Substitutions in an antibody Fv designed against PhoP

The target was the two-component system alkaline phosphatase synthesis response regulator PhoP from Mucilaginibacter.

Target sequence: MKTALIIEDDKDTLDILGYIVNDIGLKNVNSRTILTTHEIYELSPHIILLDHFLNMKLGDNLCLKIKSDPAIKHIPVIMLSTHLNIEVIAKKSLADTYLAKPFDIGDLTGLINTFII

Starting Fv, numbered sequentially along each chain: VH: QVQLVQSGGGVVQPRRSLRLSCAASGFTISSYSMHWVRQAPGKGLEWVAVIYSGNGNKYYADSVKGRFTVSRDNSKNTLYLQMNSLRAEDTSVYYCARLPTLKVGPKPPKKQSDTWGQGTLVTVSS VL: QPVLTQPPSASGSPGQRVTISCSGSSSNFRPLGVNWYQQLPGTAPKLLIYSNNQRASGVPDRFSGSKSGTSASLAISGLQSEDEAVYYCAAEILKGLITLVFGGGTKLTVL

In silico complex, binder last:
Amino acid sequence: MKTALIIEDDKDTLDILGYIVNDIGLKNVNSRTILTTHEIYELSPHIILLDHFLNMKLGDNLCLKIKSDPAIKHIPVIMLSTHLNIEVIAKKSLADTYLAKPFDIGDLTGLINTFII
Amino acid sequence: QVQLVQSGGGVVQPRRSLRLSCAASGFTISSYSMHWVRQAPGKGLEWVAVIYSGNGNKYYADSVKGRFTVSRDNSKNTLYLQMNSLRAEDTSVYYCARLPTLKVGPKPPKKQSDTWGQGTLVTVSS
Amino acid sequence: QPVLTQPPSASGSPGQRVTISCSGSSSNFRPLGVNWYQQLPGTAPKLLIYSNNQRASGVPDRFSGSKSGTSASLAISGLQSEDEAVYYCAAEILKGLITLVFGGGTKLTVL
């Protein structure tokens, strides 16, 4: 079974994202805090949903660290955010794509499916 | 102005098929999640199916799963419900509707609205 | 299959406040949002409340919604004769499927 790592500090949003990935057949691995690249390597997820935290800079930095690490840079990263400039932020962070909040469940499931086959 | 106009109902025998149509004007059907909801004579509302915006993921009520198929034709801006293997208990007024869907994230400041078709009667009788 | 239970009827006099309840049948029933619809005789339903307590566009302030646990409530204050209708609650459920479940409806009579 393929796995999705979900990094989101809001408990209610994290629970909903977990249900969404389970509904399309992925096992969720939830985190309310930033993980190190070593922790991500040990998890070896097939996709990462990376939400902006209260400290928006940390979300940007983690994505850059993932994409700079030869062992894990292949893992797709979707950035989720309410930020008006999320498109620019995602490009500078080398994220594979982004999705602006608020979004429909179908938008997220459709986007995930483009990466997991 | 936003409008949904339905067609395709009628009287059919059990185990036969029927296709309902729902033509949209005033908005692009593929940009919204679209629902089918039915109401048996003298009864309450029953959700039937949804086709989501974007890639068009589809979900069905257990009572119709495997027999009904929701689809859309974006060039005609039209929603369809293909109903196969019809049963007497499928007798209902069928509505198509644009309804608010669950969103992830903070609620947008703009209030949401719905749009319903006028309803189409399907009668399944021997 | 989840069931939403509503009282079959409710009544009130003009100017009064009426509350219509909606409760889930199962402890593992966890709706992500509750909507309320009004259906006048011979017409399609109309959305009043979405996401538990958000009024739809054009819906007056005297309609309000709330949710607590597995129960939801629609309140109508300043009751008017045109409020006589059937009211349905509906829940959005994400439990292996993304579905919408309607309650049985409550016929509101304005005396």

All structures here were modelled, so every effect on binding is a prediction and not a measurement.

1. Predicted binding verdict for heavy S53M/V104P: much worsened. In the parent sequence, heavy S53 grazed target D104 and D107, while heavy V104 in CDR-H3 packed against target F103 and shared a backbone hydrogen bond with it. The mutant could not be placed reliably on the target. Proline lacks an amide hydrogen and restricts the backbone, so it may have disrupted that pairing, though the bulkier methionine could also have contributed.

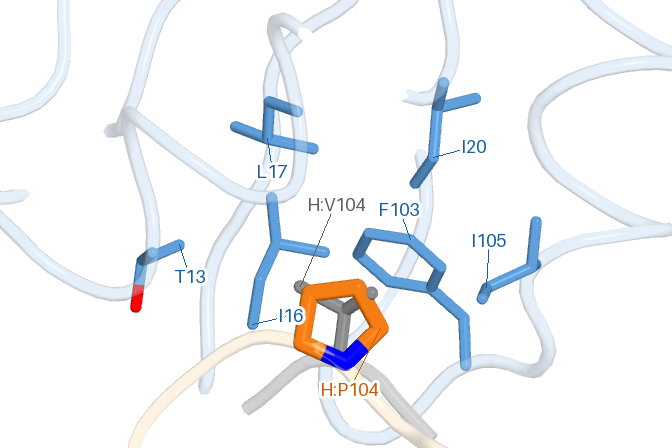
Heavy V104P near target I16, F103 and I105, with the old side chain gray, the new one orange and target residues blue. Dashes in these pictures mark polar contacts in a single prediction; the discussion ignores those that don't recur across predictions.

2. The heavy K103M/light I98K mutant's predicted affinity sank below that of the parent sequence. Heavy K103 had lain along target P102, F103 and D104, forming a salt bridge with the aspartate, and light I98 had packed against target I105. No dependable bound structure emerged. One substitution removed a complementary charge and the other put a charge beside a hydrophobic side chain, and either could have been costly.

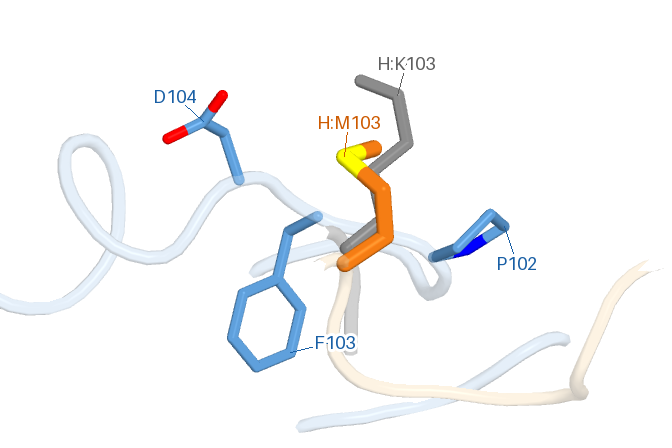
Heavy K103M beside target P102, F103 and D104.

3. When heavy G105R was introduced, modelled binding declined. This CDR-H3 glycine had only brushed target K101 and P102, and with arginine the binding geometry became uncertain. A long, positive side chain may have been a poor neighbour for the target's lysine.

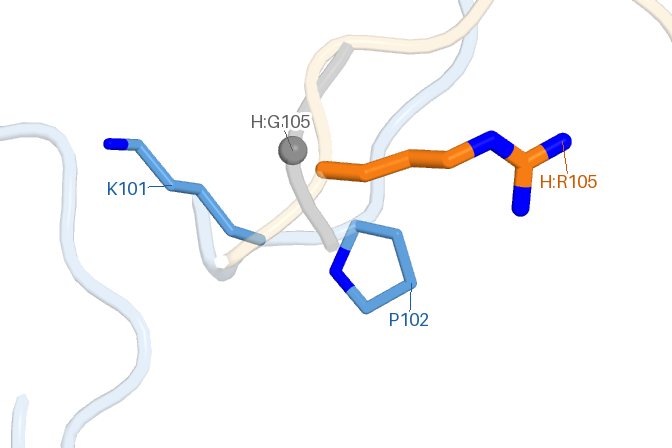
Heavy G105R near target K101 and P102.

4. Swapping in heavy N57T left the Fv a much stronger predicted binder. The CDR-H2 asparagine had made only glancing contact with target G110, whereas threonine hydrogen-bonded to target D107. Its neighbours joined in: the heavy G54 backbone also bonded to D107, and heavy N55 packed against it. The short, branched side chain may have helped settle the whole loop around this carboxylate. The mutant became the parent sequence.

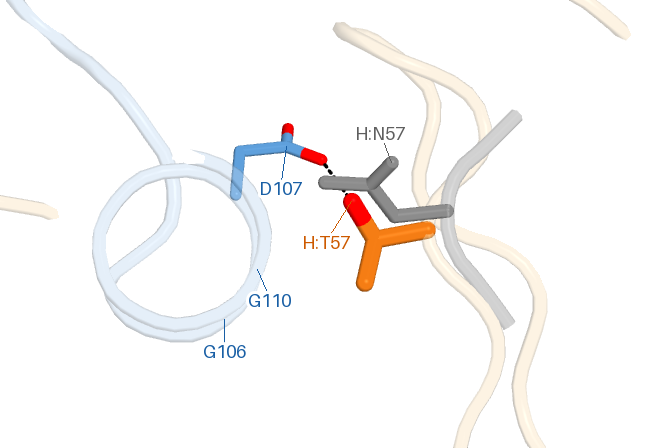
Heavy N57T with target G106, D107 and G110, the old binder overlaid on the new pose.

5. Heavy N55E, compared with the parent sequence, was predicted to reduce affinity. The asparagine had rested on target D107, but glutamate merely skimmed target L111. Heavy Y52, G54 and T57 all lost their contacts with D107, although heavy S53 gained a hydrogen bond to it. With the loop in this arrangement, repulsion between neighbouring carboxylates was a plausible cause.

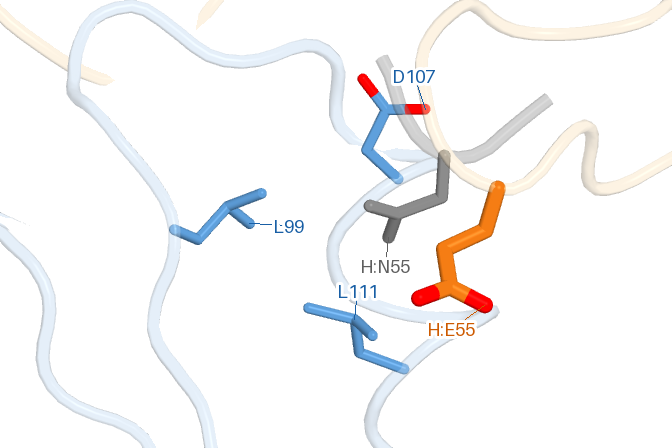
Heavy N55E near target L99, D107 and L111.

6. Predicted binding verdict for heavy G56S/light L32I: worsened. Serine, like the glycine before it, hardly reached target D107, and heavy N55 and T57 lost their hold on that residue. In CDR-L1, light L32 had packed against target Y19, while isoleucine found no lasting partner. Either a less flexible CDR-H2 or the altered branching in CDR-L1 could have been responsible.

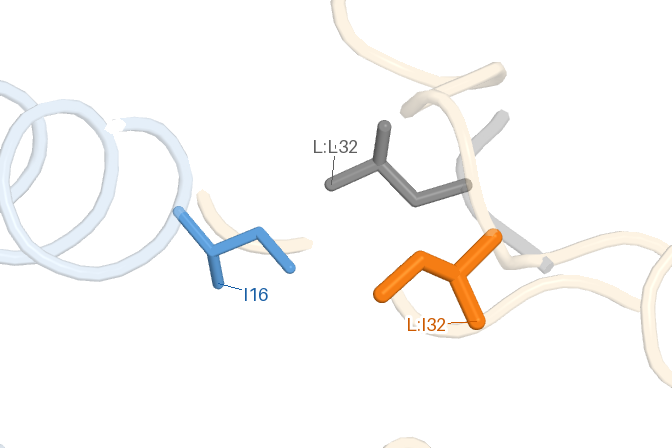
Light L32I near target I16, the old binder overlaid on the new pose.

7. The heavy L102I/light R30N mutant's computed affinity fell short of the parent sequence's. At heavy 102, isoleucine kept leucine's packing and backbone hydrogen bond with target I105. Light 30 exchanged a faint contact with target Y19 for an equally faint one with target D23. These small differences did not explain the decline.

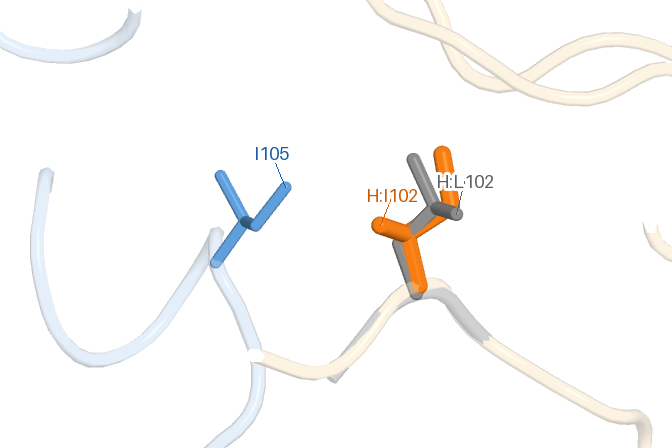
Heavy L102I against target I105.

8. When heavy S33R/light L94R was introduced, predicted binding declined steeply. Heavy S33 in CDR-H1 had hydrogen-bonded to target D104, and light L94 in CDR-L3 had packed on target Y19 and D23. The arginines formed salt bridges with D104 and D23, respectively, but the Fv shifted. Heavy P106 gained packing on target K101, while heavy Y52 lost D104 and D107 and heavy G54 lost its bond to D107. Accommodating the long side chains probably cost more than the charge pairing returned.

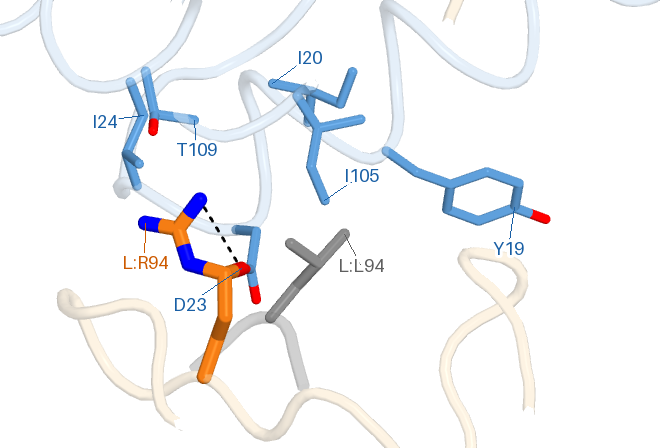
Light L94R near target Y19, I20, D23 and I105.

9. Swapping in light E92I made the Fv a far weaker binder in the prediction. The CDR-L3 glutamate had no persistent target contact, and isoleucine only grazed target I105. Light R30 gained packing on target Y19, and the light L97 and I98 backbones bonded to target D23, but heavy Y52, G54 and N55 lost contact with target D107. The glutamate may have supported the loop arrangement from within the Fv, so a residue that did not bind directly still mattered.

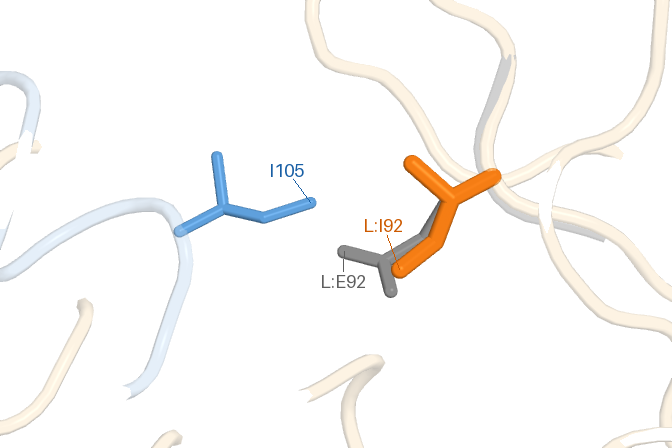
Light E92I near target I105, the old binder overlaid on the new pose.

10. Heavy T57N/light I98T was predicted to lower affinity relative to the parent sequence. The restored asparagine also hydrogen-bonded to target D107, so that bond alone was unlikely to explain threonine's earlier advantage. Heavy N55, however, stopped packing on D107. At light 98, threonine lay against target G106, giving up isoleucine's hydrophobic contact with target I105. Either loss might have mattered.

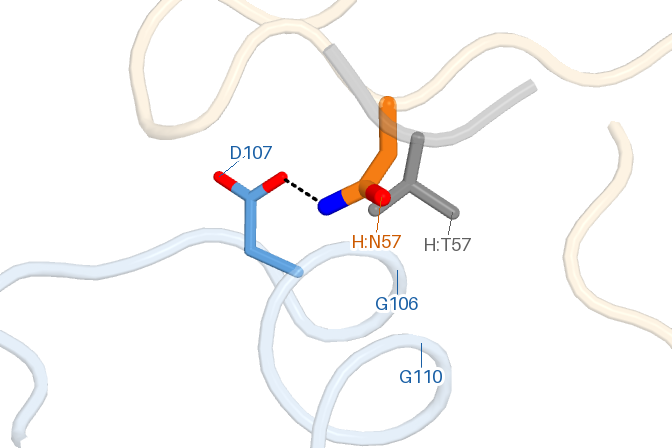
Heavy T57N beside target G106, D107 and G110.

11. Predicted binding verdict for heavy G54R/Y59V: improved. Arginine retained glycine's backbone bond to target D107, packed along target Y98, L99, D107 and L111, and hydrogen-bonded to target T97 and the Y98 backbone. Valine gave up all of tyrosine's contacts, with target G106, T109 and G110. Heavy S53 gained bonds to D107 as heavy Y52, N55 and T57 let go of it, and T57 settled on G110. Arginine's reach to the target's strand was the likelier benefit, though it was not tested alone. Both substitutions entered the parent sequence.

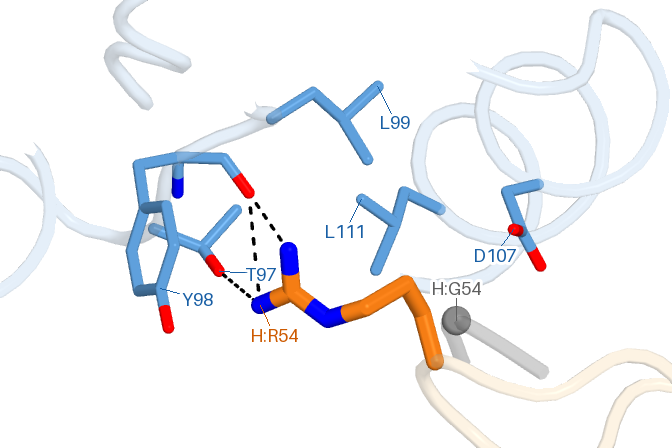
Heavy G54R with target T97, Y98, L99, D107 and L111, the old binder overlaid on the new pose.

12. The heavy N55H mutant's predicted affinity stayed about level with the parent sequence. Asparagine had been bonding to the target G110 backbone and packing on target L111. Histidine kept L111 and turned to target Y98, packing against it and bonding to its backbone. Heavy R54 lost its bond to target T97, and heavy S53 switched from target D107 to D104. The exchanges apparently balanced, and the substitution was not kept.

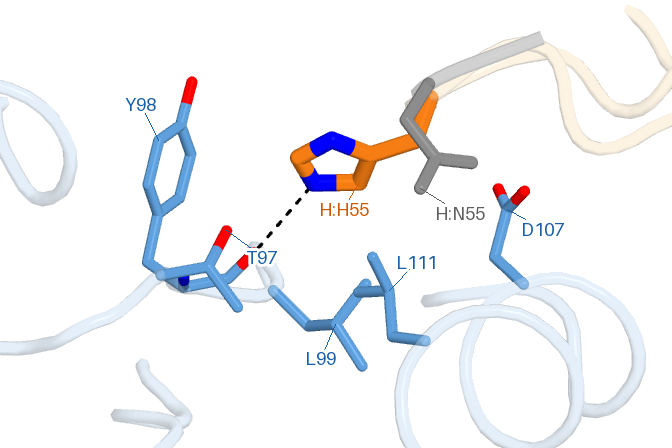
Heavy N55H near target Y98, D107 and L111, the old binder overlaid on the new pose.

13. When heavy G105E/light R30K was introduced, modelled binding held roughly steady. Glutamate packed on target P102, which glycine had only brushed, and the light K30 backbone bonded to target Y19, which arginine had scarcely met. Heavy K107 gained a salt bridge with target D12, while heavy K103 and V104 lost packing on target P102 and I105, respectively. Heavy 105 could evidently accept a side chain, hinting that arginine's charge or length had been the earlier difficulty. Neither substitution was retained.

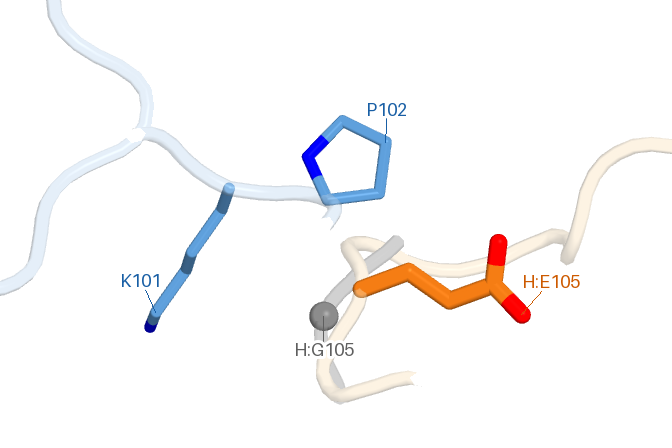
Heavy G105E beside target K101 and P102.

14. Swapping in light R30I/P31I left the Fv a weaker predicted binder. Light I30 packed on target Y19 more closely than arginine had, and light 31 stayed clear of the target as either residue. The contacts gave no reason for the decline, although removing proline may have loosened CDR-L1.

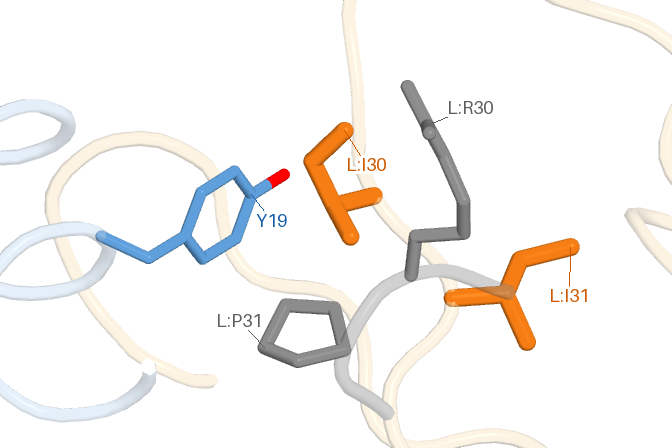
Light R30I/P31I near target Y19, the old binder overlaid on the new pose.

15. Heavy V59Y/L102Y, compared with the parent sequence, was predicted to enhance affinity. Where valine had made no stable contact, the restored heavy Y59 hydrogen-bonded to target T109. Heavy Y102 lost leucine's backbone bond to target I105 but packed on both I105 and target I16, its larger ring plausibly covering more hydrophobic surface. Light L94 gained a backbone bond to target Y19, while heavy S53, N55 and V104 shed some contacts. The tyrosines' contributions could not be separated, and both were carried forward.

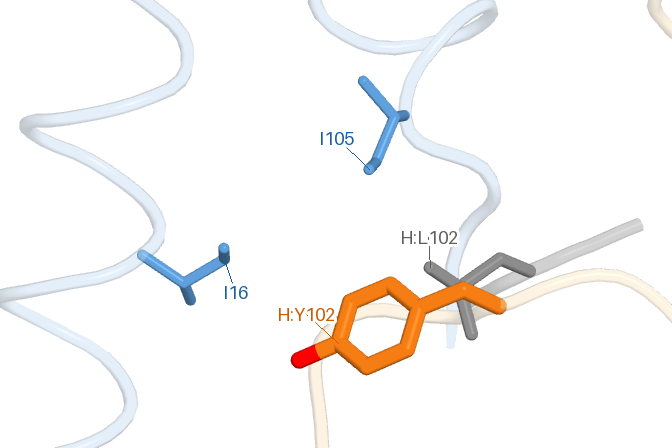
Heavy L102Y against target I16 and I105.

16. Predicted binding verdict for heavy N55E/light K95G: essentially steady. Glutamate packed on target G110 and L111, which asparagine had only skimmed. Heavy 55 no longer rested on target D107, perhaps explaining why the charge was now tolerated, though the second substitution could have masked a cost. Light G95 turned lysine's faint contact with target D23 into a backbone hydrogen bond, while light L94 lost its bond to target Y19. The parent sequence stood.

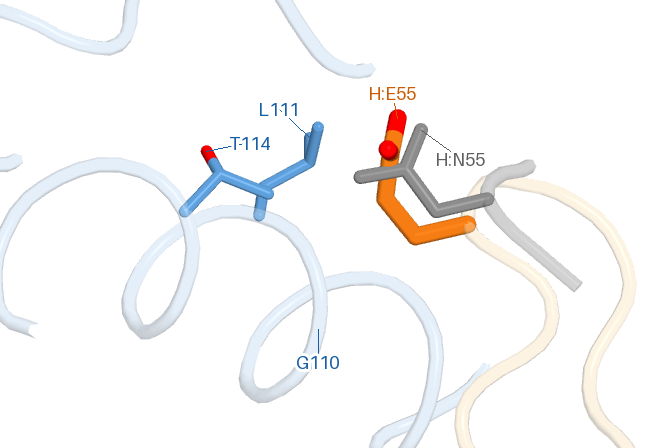
Heavy N55E near target G110, L111 and T114.

17. The light R30I/K95G mutant's computed affinity remained close to that of the parent sequence. Neither arginine nor isoleucine at light 30 engaged the target consistently. Light G95 again bonded to target D23 through its backbone as light L94 lost its bond to target Y19, suggesting an even trade. Neither substitution was adopted.

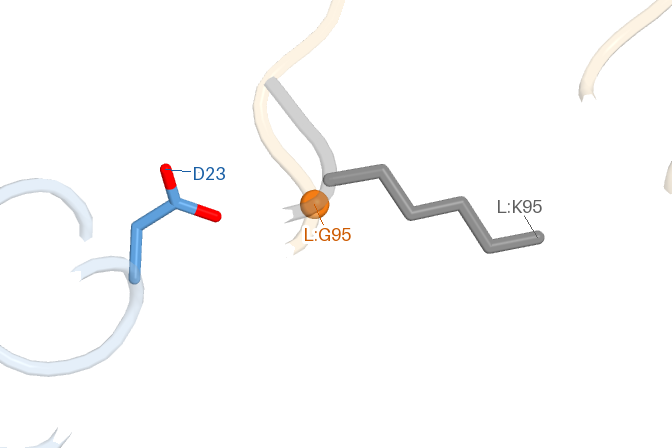
Light K95G beside target D23.

The best design was the mutant from trial 15, which differed from the start by heavy G54R/N57T/L102Y, with heavy Y59 restored. It was predicted to bind far better than the starting Fv, through a confidently modelled interface.

Final sequence: VH: QVQLVQSGGGVVQPRRSLRLSCAASGFTISSYSMHWVRQAPGKGLEWVAVIYSRNGTKYYADSVKGRFTVSRDNSKNTLYLQMNSLRAEDTSVYYCARLPTYKVGPKPPKKQSDTWGQGTLVTVSS VL: QPVLTQPPSASGSPGQRVTISCSGSSSNFRPLGVNWYQQLPGTAPKLLIYSNNQRASGVPDRFSGSKSGTSASLAISGLQSEDEAVYYCAAEILKGLITLVFGGGTKLTVL

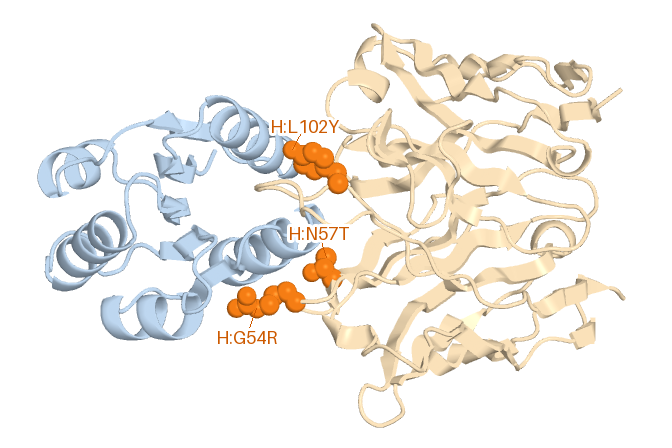
The final complex, with the target pale blue, the binder pale orange and side chains that differ from the start as orange spheres.

The predictions favored a CDR-H3 laid along target P102 to I105. That meant a hydrogen-bonding threonine at heavy 101 and a positive lysine at heavy 103 for target D104, a valine at heavy 104 pairing backbones with target F103, and an aromatic ring at heavy 102 over target I16 and I105. In CDR-H2, they favored backbone bonds from heavy 53 and 54 to target D107, an arginine at heavy 54 reaching target T97, Y98 and L111, a compact threonine at heavy 57, and tyrosines at heavy 52 and 59. The light chain supplied hydrophobic side chains, with L32 and I98 on target I105 and L94 on target Y19 and D23.

The predictions disfavored arginine at heavy 105, an acid at heavy 55 while it lay against target D107, and isoleucine in place of light E92. Mutants carrying proline at heavy 104, methionine at heavy 103, a polar residue at light 98, or arginines at heavy 33 and light 94 also fared poorly, though only as paired substitutions. Above all, new contacts elsewhere did not make up for loosening CDR-H2 from target D107.